# Side-chain edits in a nanobody against holo-[acyl-carrier-protein] synthase

The starting design was a nanobody that sat with all three CDR loops against bacterial holo-[acyl-carrier-protein] synthase. Its structures were modeled, and every effect on binding was a computed estimate, untested by experiment.

Target sequence: MIFGIGVDIVKISRIKNMKSCDKFAKKILSDKELSNFNELDENSKISYLSKQFAAKEAFSKAFGTGISGDVRLKEIRILRNENGKPYMHAGKVLKKHMDNLGIREAHVSLSDEDNYVIAYALLER

Starting nanobody: QLQLVESGGGLVQAGGSMRLSCAASRNVFFYIVGWHRQAPGKQRELVAKIFELRTYYADSVKGRFTISRDNTKNTVYLQMNSLKVEDTAVYYCAAYHYDTPKYYWGQGTQVTVSS

Backbone model:
Amino acid sequence: MIFGIGVDIVKISRIKNMKSCDKFAKKILSDKELSNFNELDENSKISYLSKQFAAKEAFSKAFGTGISGDVRLKEIRILRNENGKPYMHAGKVLKKHMDNLGIREAHVSLSDEDNYVIAYALLER
Amino acid sequence: QLQLVESGGGLVQAGGSMRLSCAASRNVFFYIVGWHRQAPGKQRELVAKIFELRTYYADSVKGRFTISRDNTKNTVYLQMNSLKVEDTAVYYCAAYHYDTPKYYWGQGTQVTVSS
Repeated sequence: MIFGIGVDIVKISRIKNMKSCDKFAKKILSDKELSNFNELDENSKISYLSKQFAAKEAFSKAFGTGISGDVRLKEIRILRNENGKPYMHAGKVLKKHMDNLGIREAHVSLSDEDNYVIAYALLER
Repeated sequence: QLQLVESGGGLVQAGGSMRLSCAASRNVFFYIVGWHRQAPGKQRELVAKIFELRTYYADSVKGRFTISRDNTKNTVYLQMNSLKVEDTAVYYCAAYHYDTPKYYWGQGTQVTVSS
């Protein structure tokens, strides 16, 4: 049963034009995501951060009201398996929240074109 | 568009070593980047691949070949040691991104191992 869905679109130039992408990354990325971010050149950092932000915002919408704050963005961890497929790995606080809501599965898909990233999130009970 | 250019191929004696380079036109950390080879009359086969910090090797080259990367140069390397005549092939660099499922291929570089 679908608990919720969320979609978000991010204009990549919005991220590119920030005064400090590194400060923004530290604010929203978990330790593992930040480790991956630090392996990238500047252009790839902007693309990666745009994707992570779009996915985290899409999940925030799929959860609905009651999820807010910077801790939630770090709790919504967008990782990639050995084949490069994105998945969401909830932090400890978020996982407990999902258990309380009966949410058993999370799905994410990403697409980007030119100056835009779109992310789609689906939560299942 | 992603462009890939292989270099480093040539003639080497059996037991010798050679390093192939795959120069990408942009950062490929989140691409699966792999080396494939095709011997005459055979199908192209995966030799090694790298994604983030994870590597894979075909059984026929495990322990002899090493894939690595230099993200500052957008370059992926294949170090080939203890070369055998059966390693003779055209070696191709390929890259794949899950989000846009399209393979990008280089032109290939010939590796010839003589006995």

Residues were numbered sequentially along each chain, without an antibody scheme. In CDR1, Asn27, Phe29 and Phe30 lay on a mostly helical target patch running from Asn36 to Tyr48. The binder's Ile32, Phe51, Arg54 and Tyr98 gathered around the target's strands and loop from Arg80 to Pro86. Asp99 in CDR3 paired with target Lys51, and framework Asn71 hydrogen-bonded to the backbone of target Glu39. Each step was made on, and compared with, the working design, meaning the best so far.

## Step 1: p.Phe30Tyr

With p.Phe30Tyr in CDR1, predicted affinity decreased. Phenylalanine had rested against target Leu40 and Tyr48, whereas the variant could not be placed reliably. The added hydroxyl may have been too bulky or polar for this hydrophobic spot.

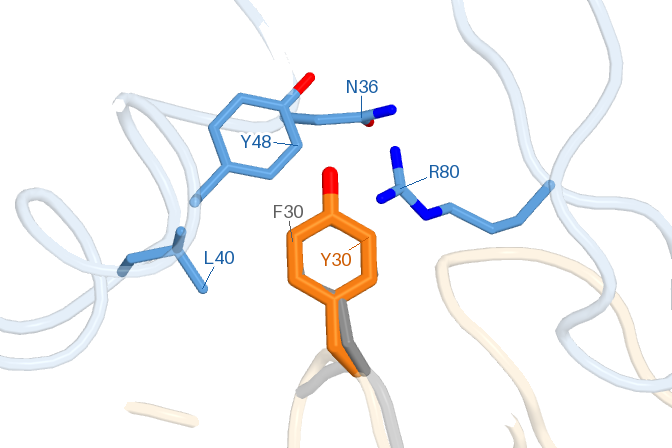
The p.Phe30Tyr edit near target Leu40 and Tyr48, with the old side chain gray, the new one orange and target residues blue. The close-ups each come from a single predicted structure, whose polar contacts are dashed; the discussion ignores those that don't recur across predictions.

## Step 2: p.Phe29Val

Next door, p.Phe29Val sent computed binding down. The ring had spanned target Asn36, Glu39 and Leu40, and no dependable pose emerged without it. Short, branched valine probably could not cover that surface.

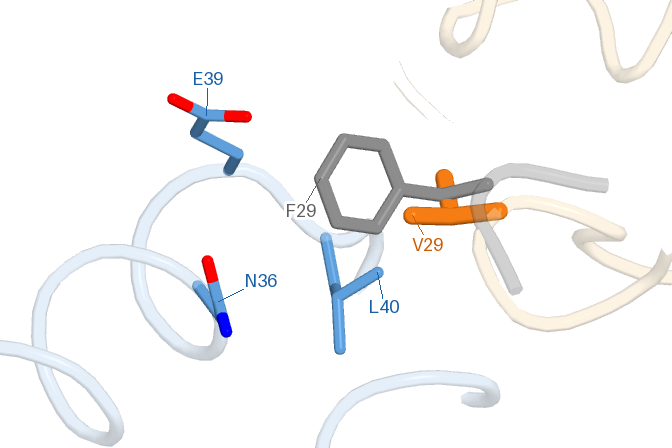
The p.Phe29Val edit beside target Asn36, Glu39 and Leu40.

## Step 3: p.Phe51Trp

Predicted affinity decreased with p.Phe51Trp in CDR2. Phenylalanine had lain against target Arg80 and Gly84; tryptophan's placement was uncertain. Glycine lets a ring come close to the backbone, and the larger indole may not have fitted there.

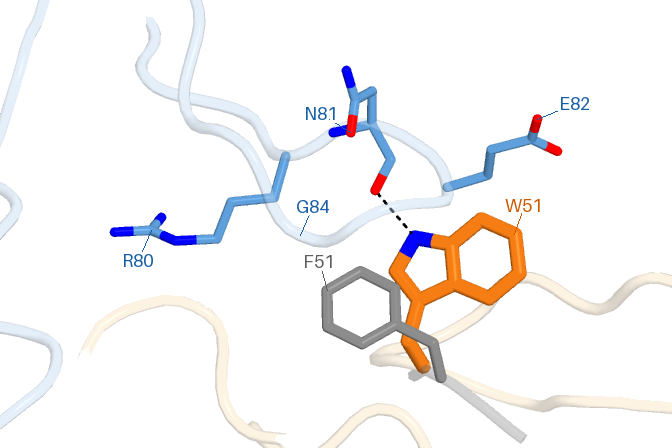
The p.Phe51Trp edit with target Arg80, Asn81, Glu82 and Gly84.

## Step 4: p.Phe29Glu

Computed binding went down when p.Phe29Glu put a charge in CDR1. No trustworthy pose replaced the ring's packing against target Asn36, Glu39 and Leu40. Losing the aromatic surface was the likely cost, perhaps compounded by repulsion from that Glu39.

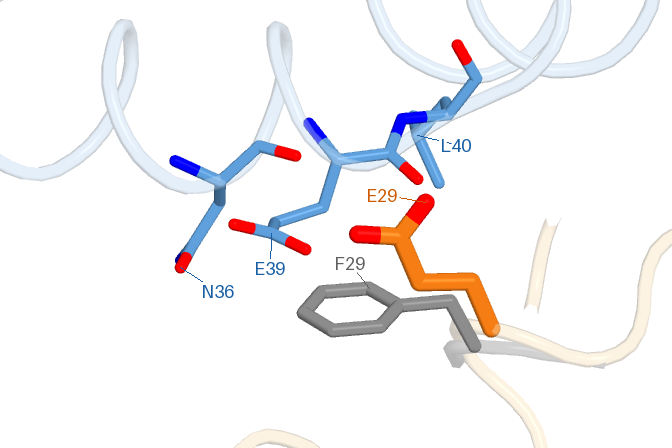
The p.Phe29Glu variant laid onto the earlier design's pose, near target Asn36, Glu39 and Leu40.

## Step 5: p.Arg54Gly

The CDR2 edit p.Arg54Gly decreased predicted affinity. Arginine had hydrogen-bonded to the backbone of target Arg80 and Asn81 while leaning on the latter. The variant's pose was unresolved, but glycine has no side chain to make those bonds and may also have loosened the loop.

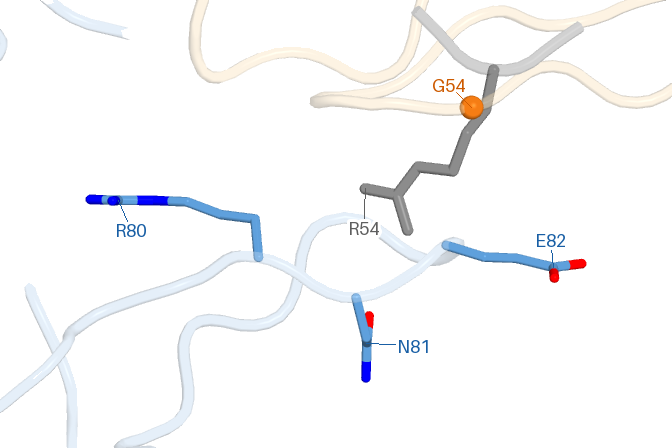
The p.Arg54Gly edit beside target Arg80, Asn81 and Glu82.

## Step 6: p.Tyr98Leu

In CDR3, p.Tyr98Leu brought computed binding down. Tyrosine had covered target Gly84, Lys85 and Pro86, and the leucine variant found no convincing position. A flat ring plausibly suited this stretch better than a branched chain.

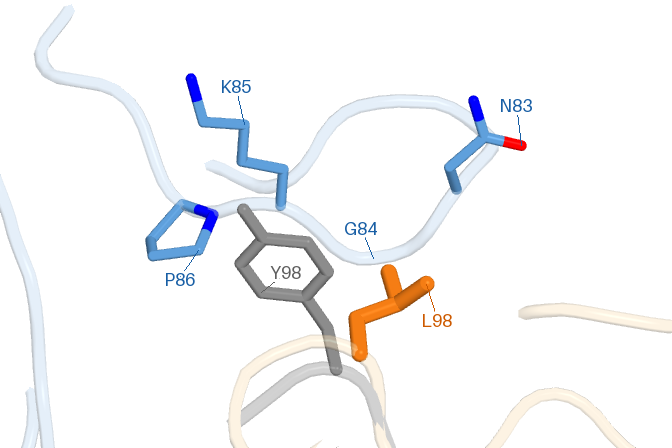
The p.Tyr98Leu variant overlaid on the earlier design's pose, with target Gly84, Lys85 and Pro86.

## Step 7: p.Phe29His

After p.Phe29His, predicted affinity decreased. Histidine kept a ring at the position that had met target Asn36, Glu39 and Leu40, yet the complex could not be modeled with confidence. A smaller, more polar ring was apparently not enough.

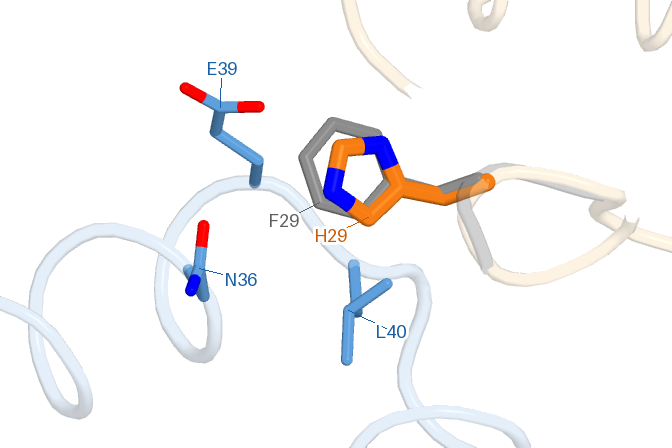
The p.Phe29His edit near target Asn36, Glu39 and Leu40.

## Step 8: p.Asp99Phe

Computed binding went down with p.Asp99Phe in CDR3. Aspartate had formed a salt bridge with target Lys51, which an uncharged ring cannot do. That loss was a likely cause, although the variant gave no reliable pose to inspect.

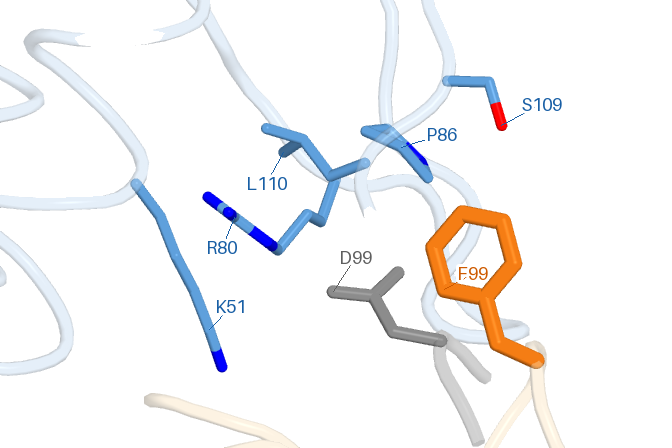
The p.Asp99Phe edit among target Lys51, Arg80, Pro86 and Leu110.

## Step 9: p.Lys49Ser

Shortening a CDR2 side chain through p.Lys49Ser decreased predicted affinity. Lysine had only grazed target Asn83, and the serine variant's placement was unclear. Reach may have mattered, but so light a contact did not explain the result.

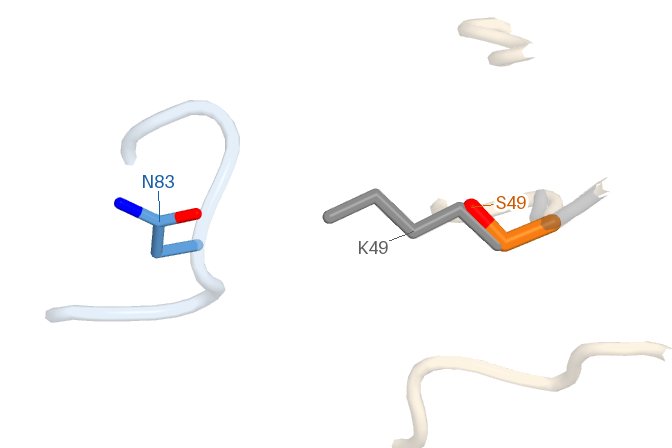
The p.Lys49Ser variant laid onto the earlier design's pose, beside target Asn83.

## Step 10: p.Phe51Arg

With p.Phe51Arg, computed binding went down. The ring's fit against target Arg80 and Gly84 gave way to an uncertain pose. Like tryptophan, arginine may have been the wrong shape, and it would also have brought positive charge near the target's arginine.

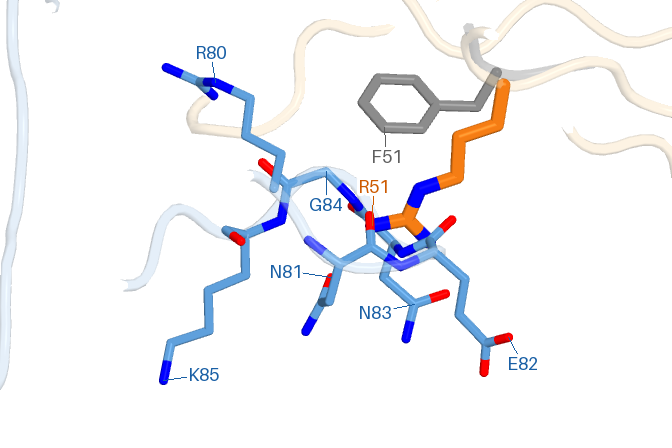
The p.Phe51Arg variant overlaid on the earlier design's pose, with target Arg80 through Lys85.

## Step 11: p.Glu52Asn

Predicted affinity decreased after p.Glu52Asn in CDR2. Glutamate had brushed target Asn36 and Arg80, and the variant had no well-defined position. Lost attraction to that arginine was possible, though the contacts were too faint to settle it. The starting sequence remained the working design.

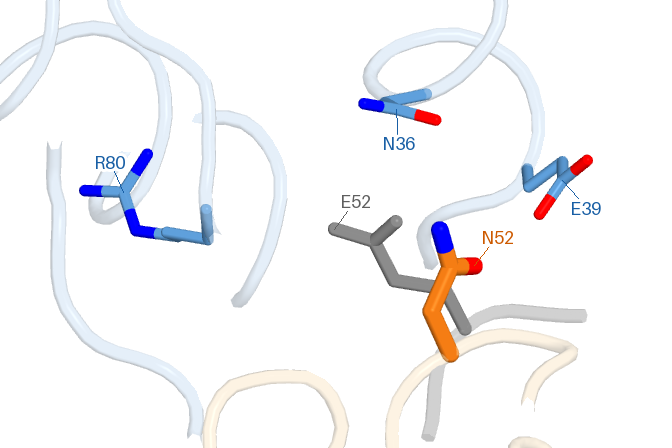
The p.Glu52Asn edit near target Asn36, Glu39 and Arg80.

## Step 12: p.Phe30Leu

With p.Phe30Leu in CDR1, predicted affinity increased, and the edit entered the working design. Leucine nestled against target Leu40 and Tyr48, just as phenylalanine had. Taken with the tyrosine result, this suggested that a smaller, fully nonpolar side chain fitted the same partners more comfortably.

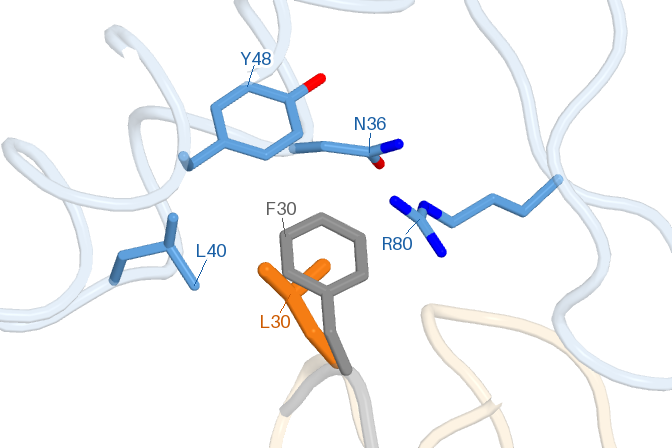
The p.Phe30Leu edit beside target Leu40 and Tyr48.

## Step 13: p.Phe29Ser

The neighboring edit p.Phe29Ser sent computed binding sharply down. Phenylalanine had still covered target Asn36, Glu39 and Leu40, while the serine variant could not be positioned reliably. Small, polar serine presumably replaced little of that packing, consistent with the other substitutions here.

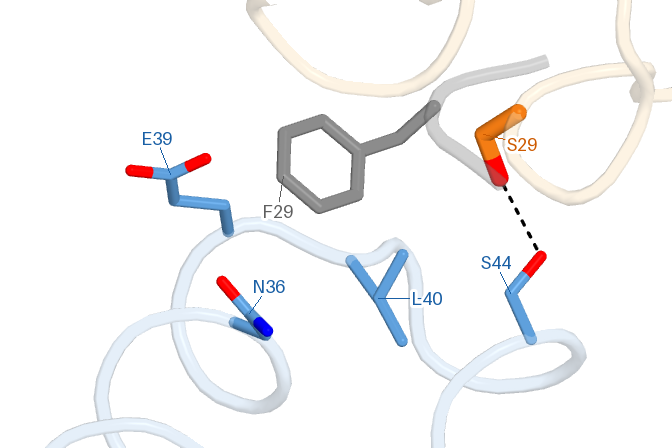
The p.Phe29Ser edit with target Asn36, Glu39, Leu40 and Ser44.

## Step 14: p.His97Asn

Computed binding went up with p.His97Asn in CDR3, which was kept alongside p.Phe30Leu. Histidine had skimmed target Lys51 and Arg80; asparagine retained only a light touch on the lysine. A compact side chain may have left its neighbors more room, but its own contacts did not explain the gain.

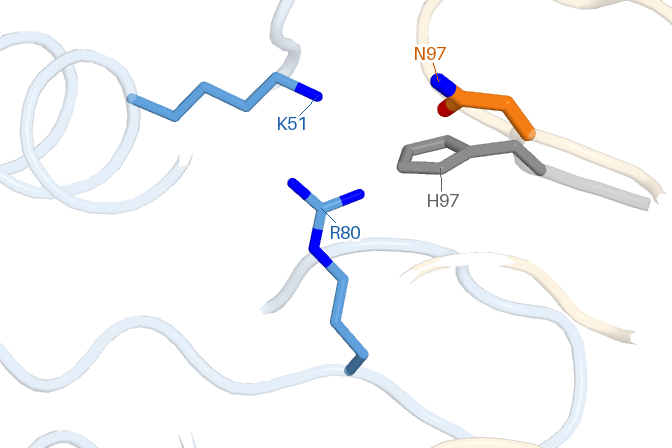
The p.His97Asn edit near target Lys51 and Arg80.

## Step 15: p.Asn27Lys

In CDR1, p.Asn27Lys decreased predicted affinity. Asparagine had rested on target Asp41 in the working design, and lysine reached Leu40 as well. No salt bridge to the aspartate appeared, so the extra contact perhaps failed to repay the cost of confining a long, charged chain.

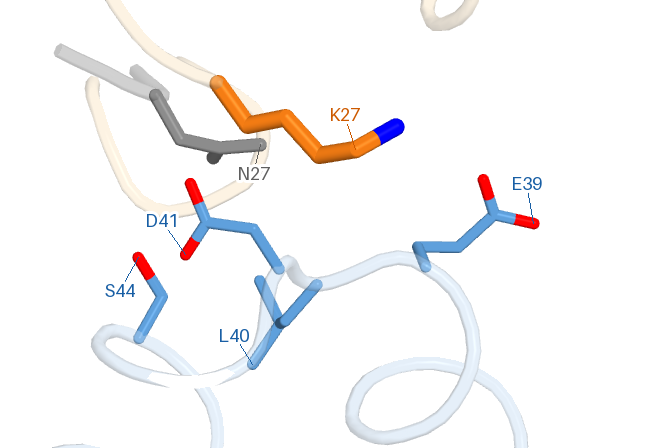
The p.Asn27Lys edit beside target Glu39, Leu40, Asp41 and Ser44.

## Step 16: p.Asn97Gln

Lengthening a CDR3 side chain through p.Asn97Gln brought computed binding down, so Asn97 stayed. Both amides made only glancing contact with target Lys51. However, binder Asp99 lost a salt bridge to target Arg80 that the working design had by then acquired. Glutamine, larger than asparagine as histidine was, may have disturbed that nearby pairing.

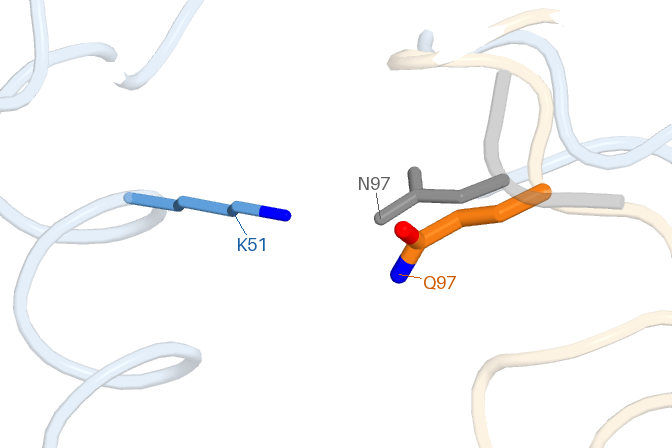
The p.Asn97Gln edit beside target Lys51.

## Step 17: p.Ile32Val

Predicted affinity increased with p.Ile32Val in CDR1, and the edit was carried forward. Valine kept isoleucine's contact with target Asn83, while binder Phe51 gained packing against target Asn81 and Glu82. Removing one carbon apparently let the target loop settle closer to CDR2.

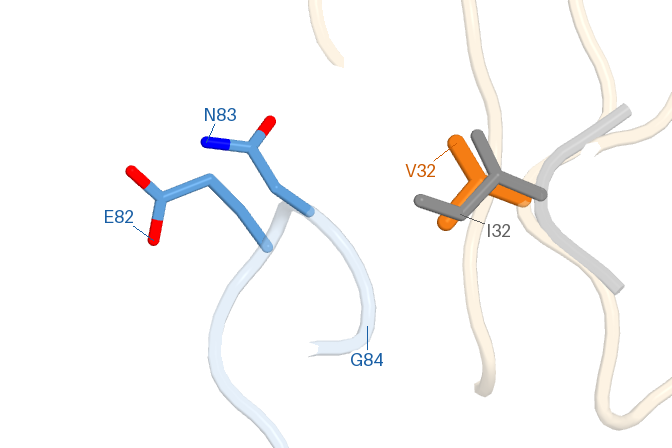
The p.Ile32Val edit with target Glu82, Asn83 and Gly84.

## Step 18: p.Asp99Met

After p.Asp99Met, computed binding went down. Aspartate had formed salt bridges with target Lys51 and Arg80, whereas methionine lay against target Lys51, Leu110, Ser111 and Asp112. As with phenylalanine, a nonpolar side chain seemed a poor exchange for the negative charge.

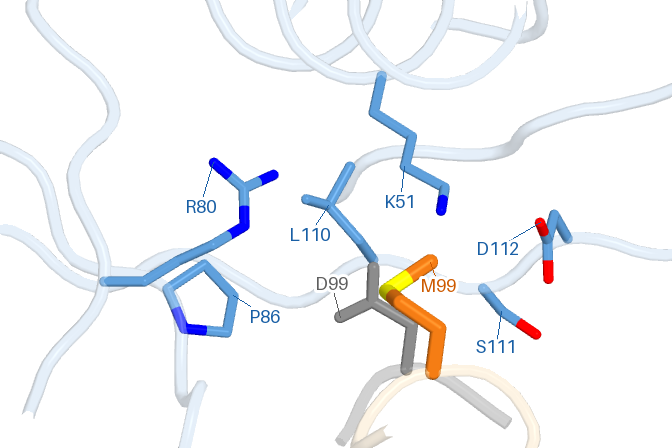
The p.Asp99Met edit among target Lys51, Arg80, Leu110, Ser111 and Asp112.

## The final design: p.Phe30Leu + p.Ile32Val + p.His97Asn

The highest-ranked variant carried p.Phe30Leu + p.Ile32Val + p.His97Asn. Its predicted affinity increased greatly over the start, and its interface was modeled with moderate confidence.

Final nanobody: QLQLVESGGGLVQAGGSMRLSCAASRNVFLYVVGWHRQAPGKQRELVAKIFELRTYYADSVKGRFTISRDNTKNTVYLQMNSLKVEDTAVYYCAAYNYDTPKYYWGQGTQVTVSS

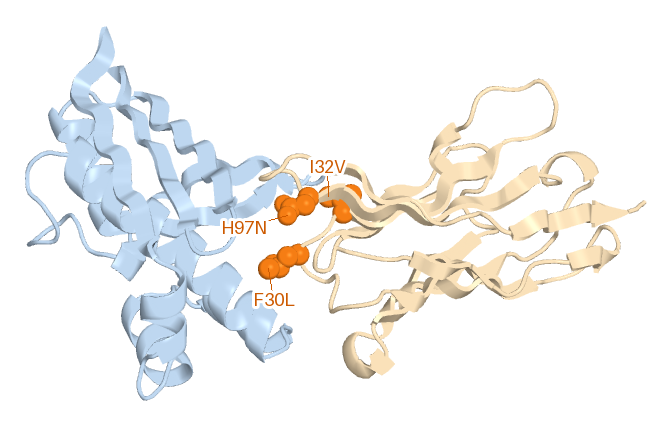
The whole final complex, with the target pale blue, the binder pale orange and the side chains that differ from the start as orange spheres.

## What the predictions favored

On the target's helical patch, the predictions favored nonpolar packing of a particular size: binder Phe29 across target Asn36, Glu39 and Leu40, and binder Leu30 against target Leu40 and Tyr48. Polar residues completed the patch, with binder Asn27 resting on target Asp41, and binder Glu52 and Asn71 hydrogen-bonding to target Asn36 and Glu39, respectively.

Along the target's Arg80 to Pro86 stretch, they favored the binder's Phe51 and Tyr98 rings and a compact Val32. Long hydrogen-bond donors belonged here too, with binder Arg54 reaching the target backbone and binder Lys49 reaching target Asn83. Facing target Lys51 and Arg80, the preference was for the negative charge of binder Asp99, with a small Asn97 nearby.

The changes to avoid in the binder, by these predictions, were replacing the rings at 29, 51 or 98, shortening the polar side chains at 49, 52 or 54, putting lysine at 27, and trading the charge at 99 for nonpolar contact. Extra bulk at 30, 32 or 97 was also disfavored: at each, computed binding went up with a modestly smaller side chain of similar polarity.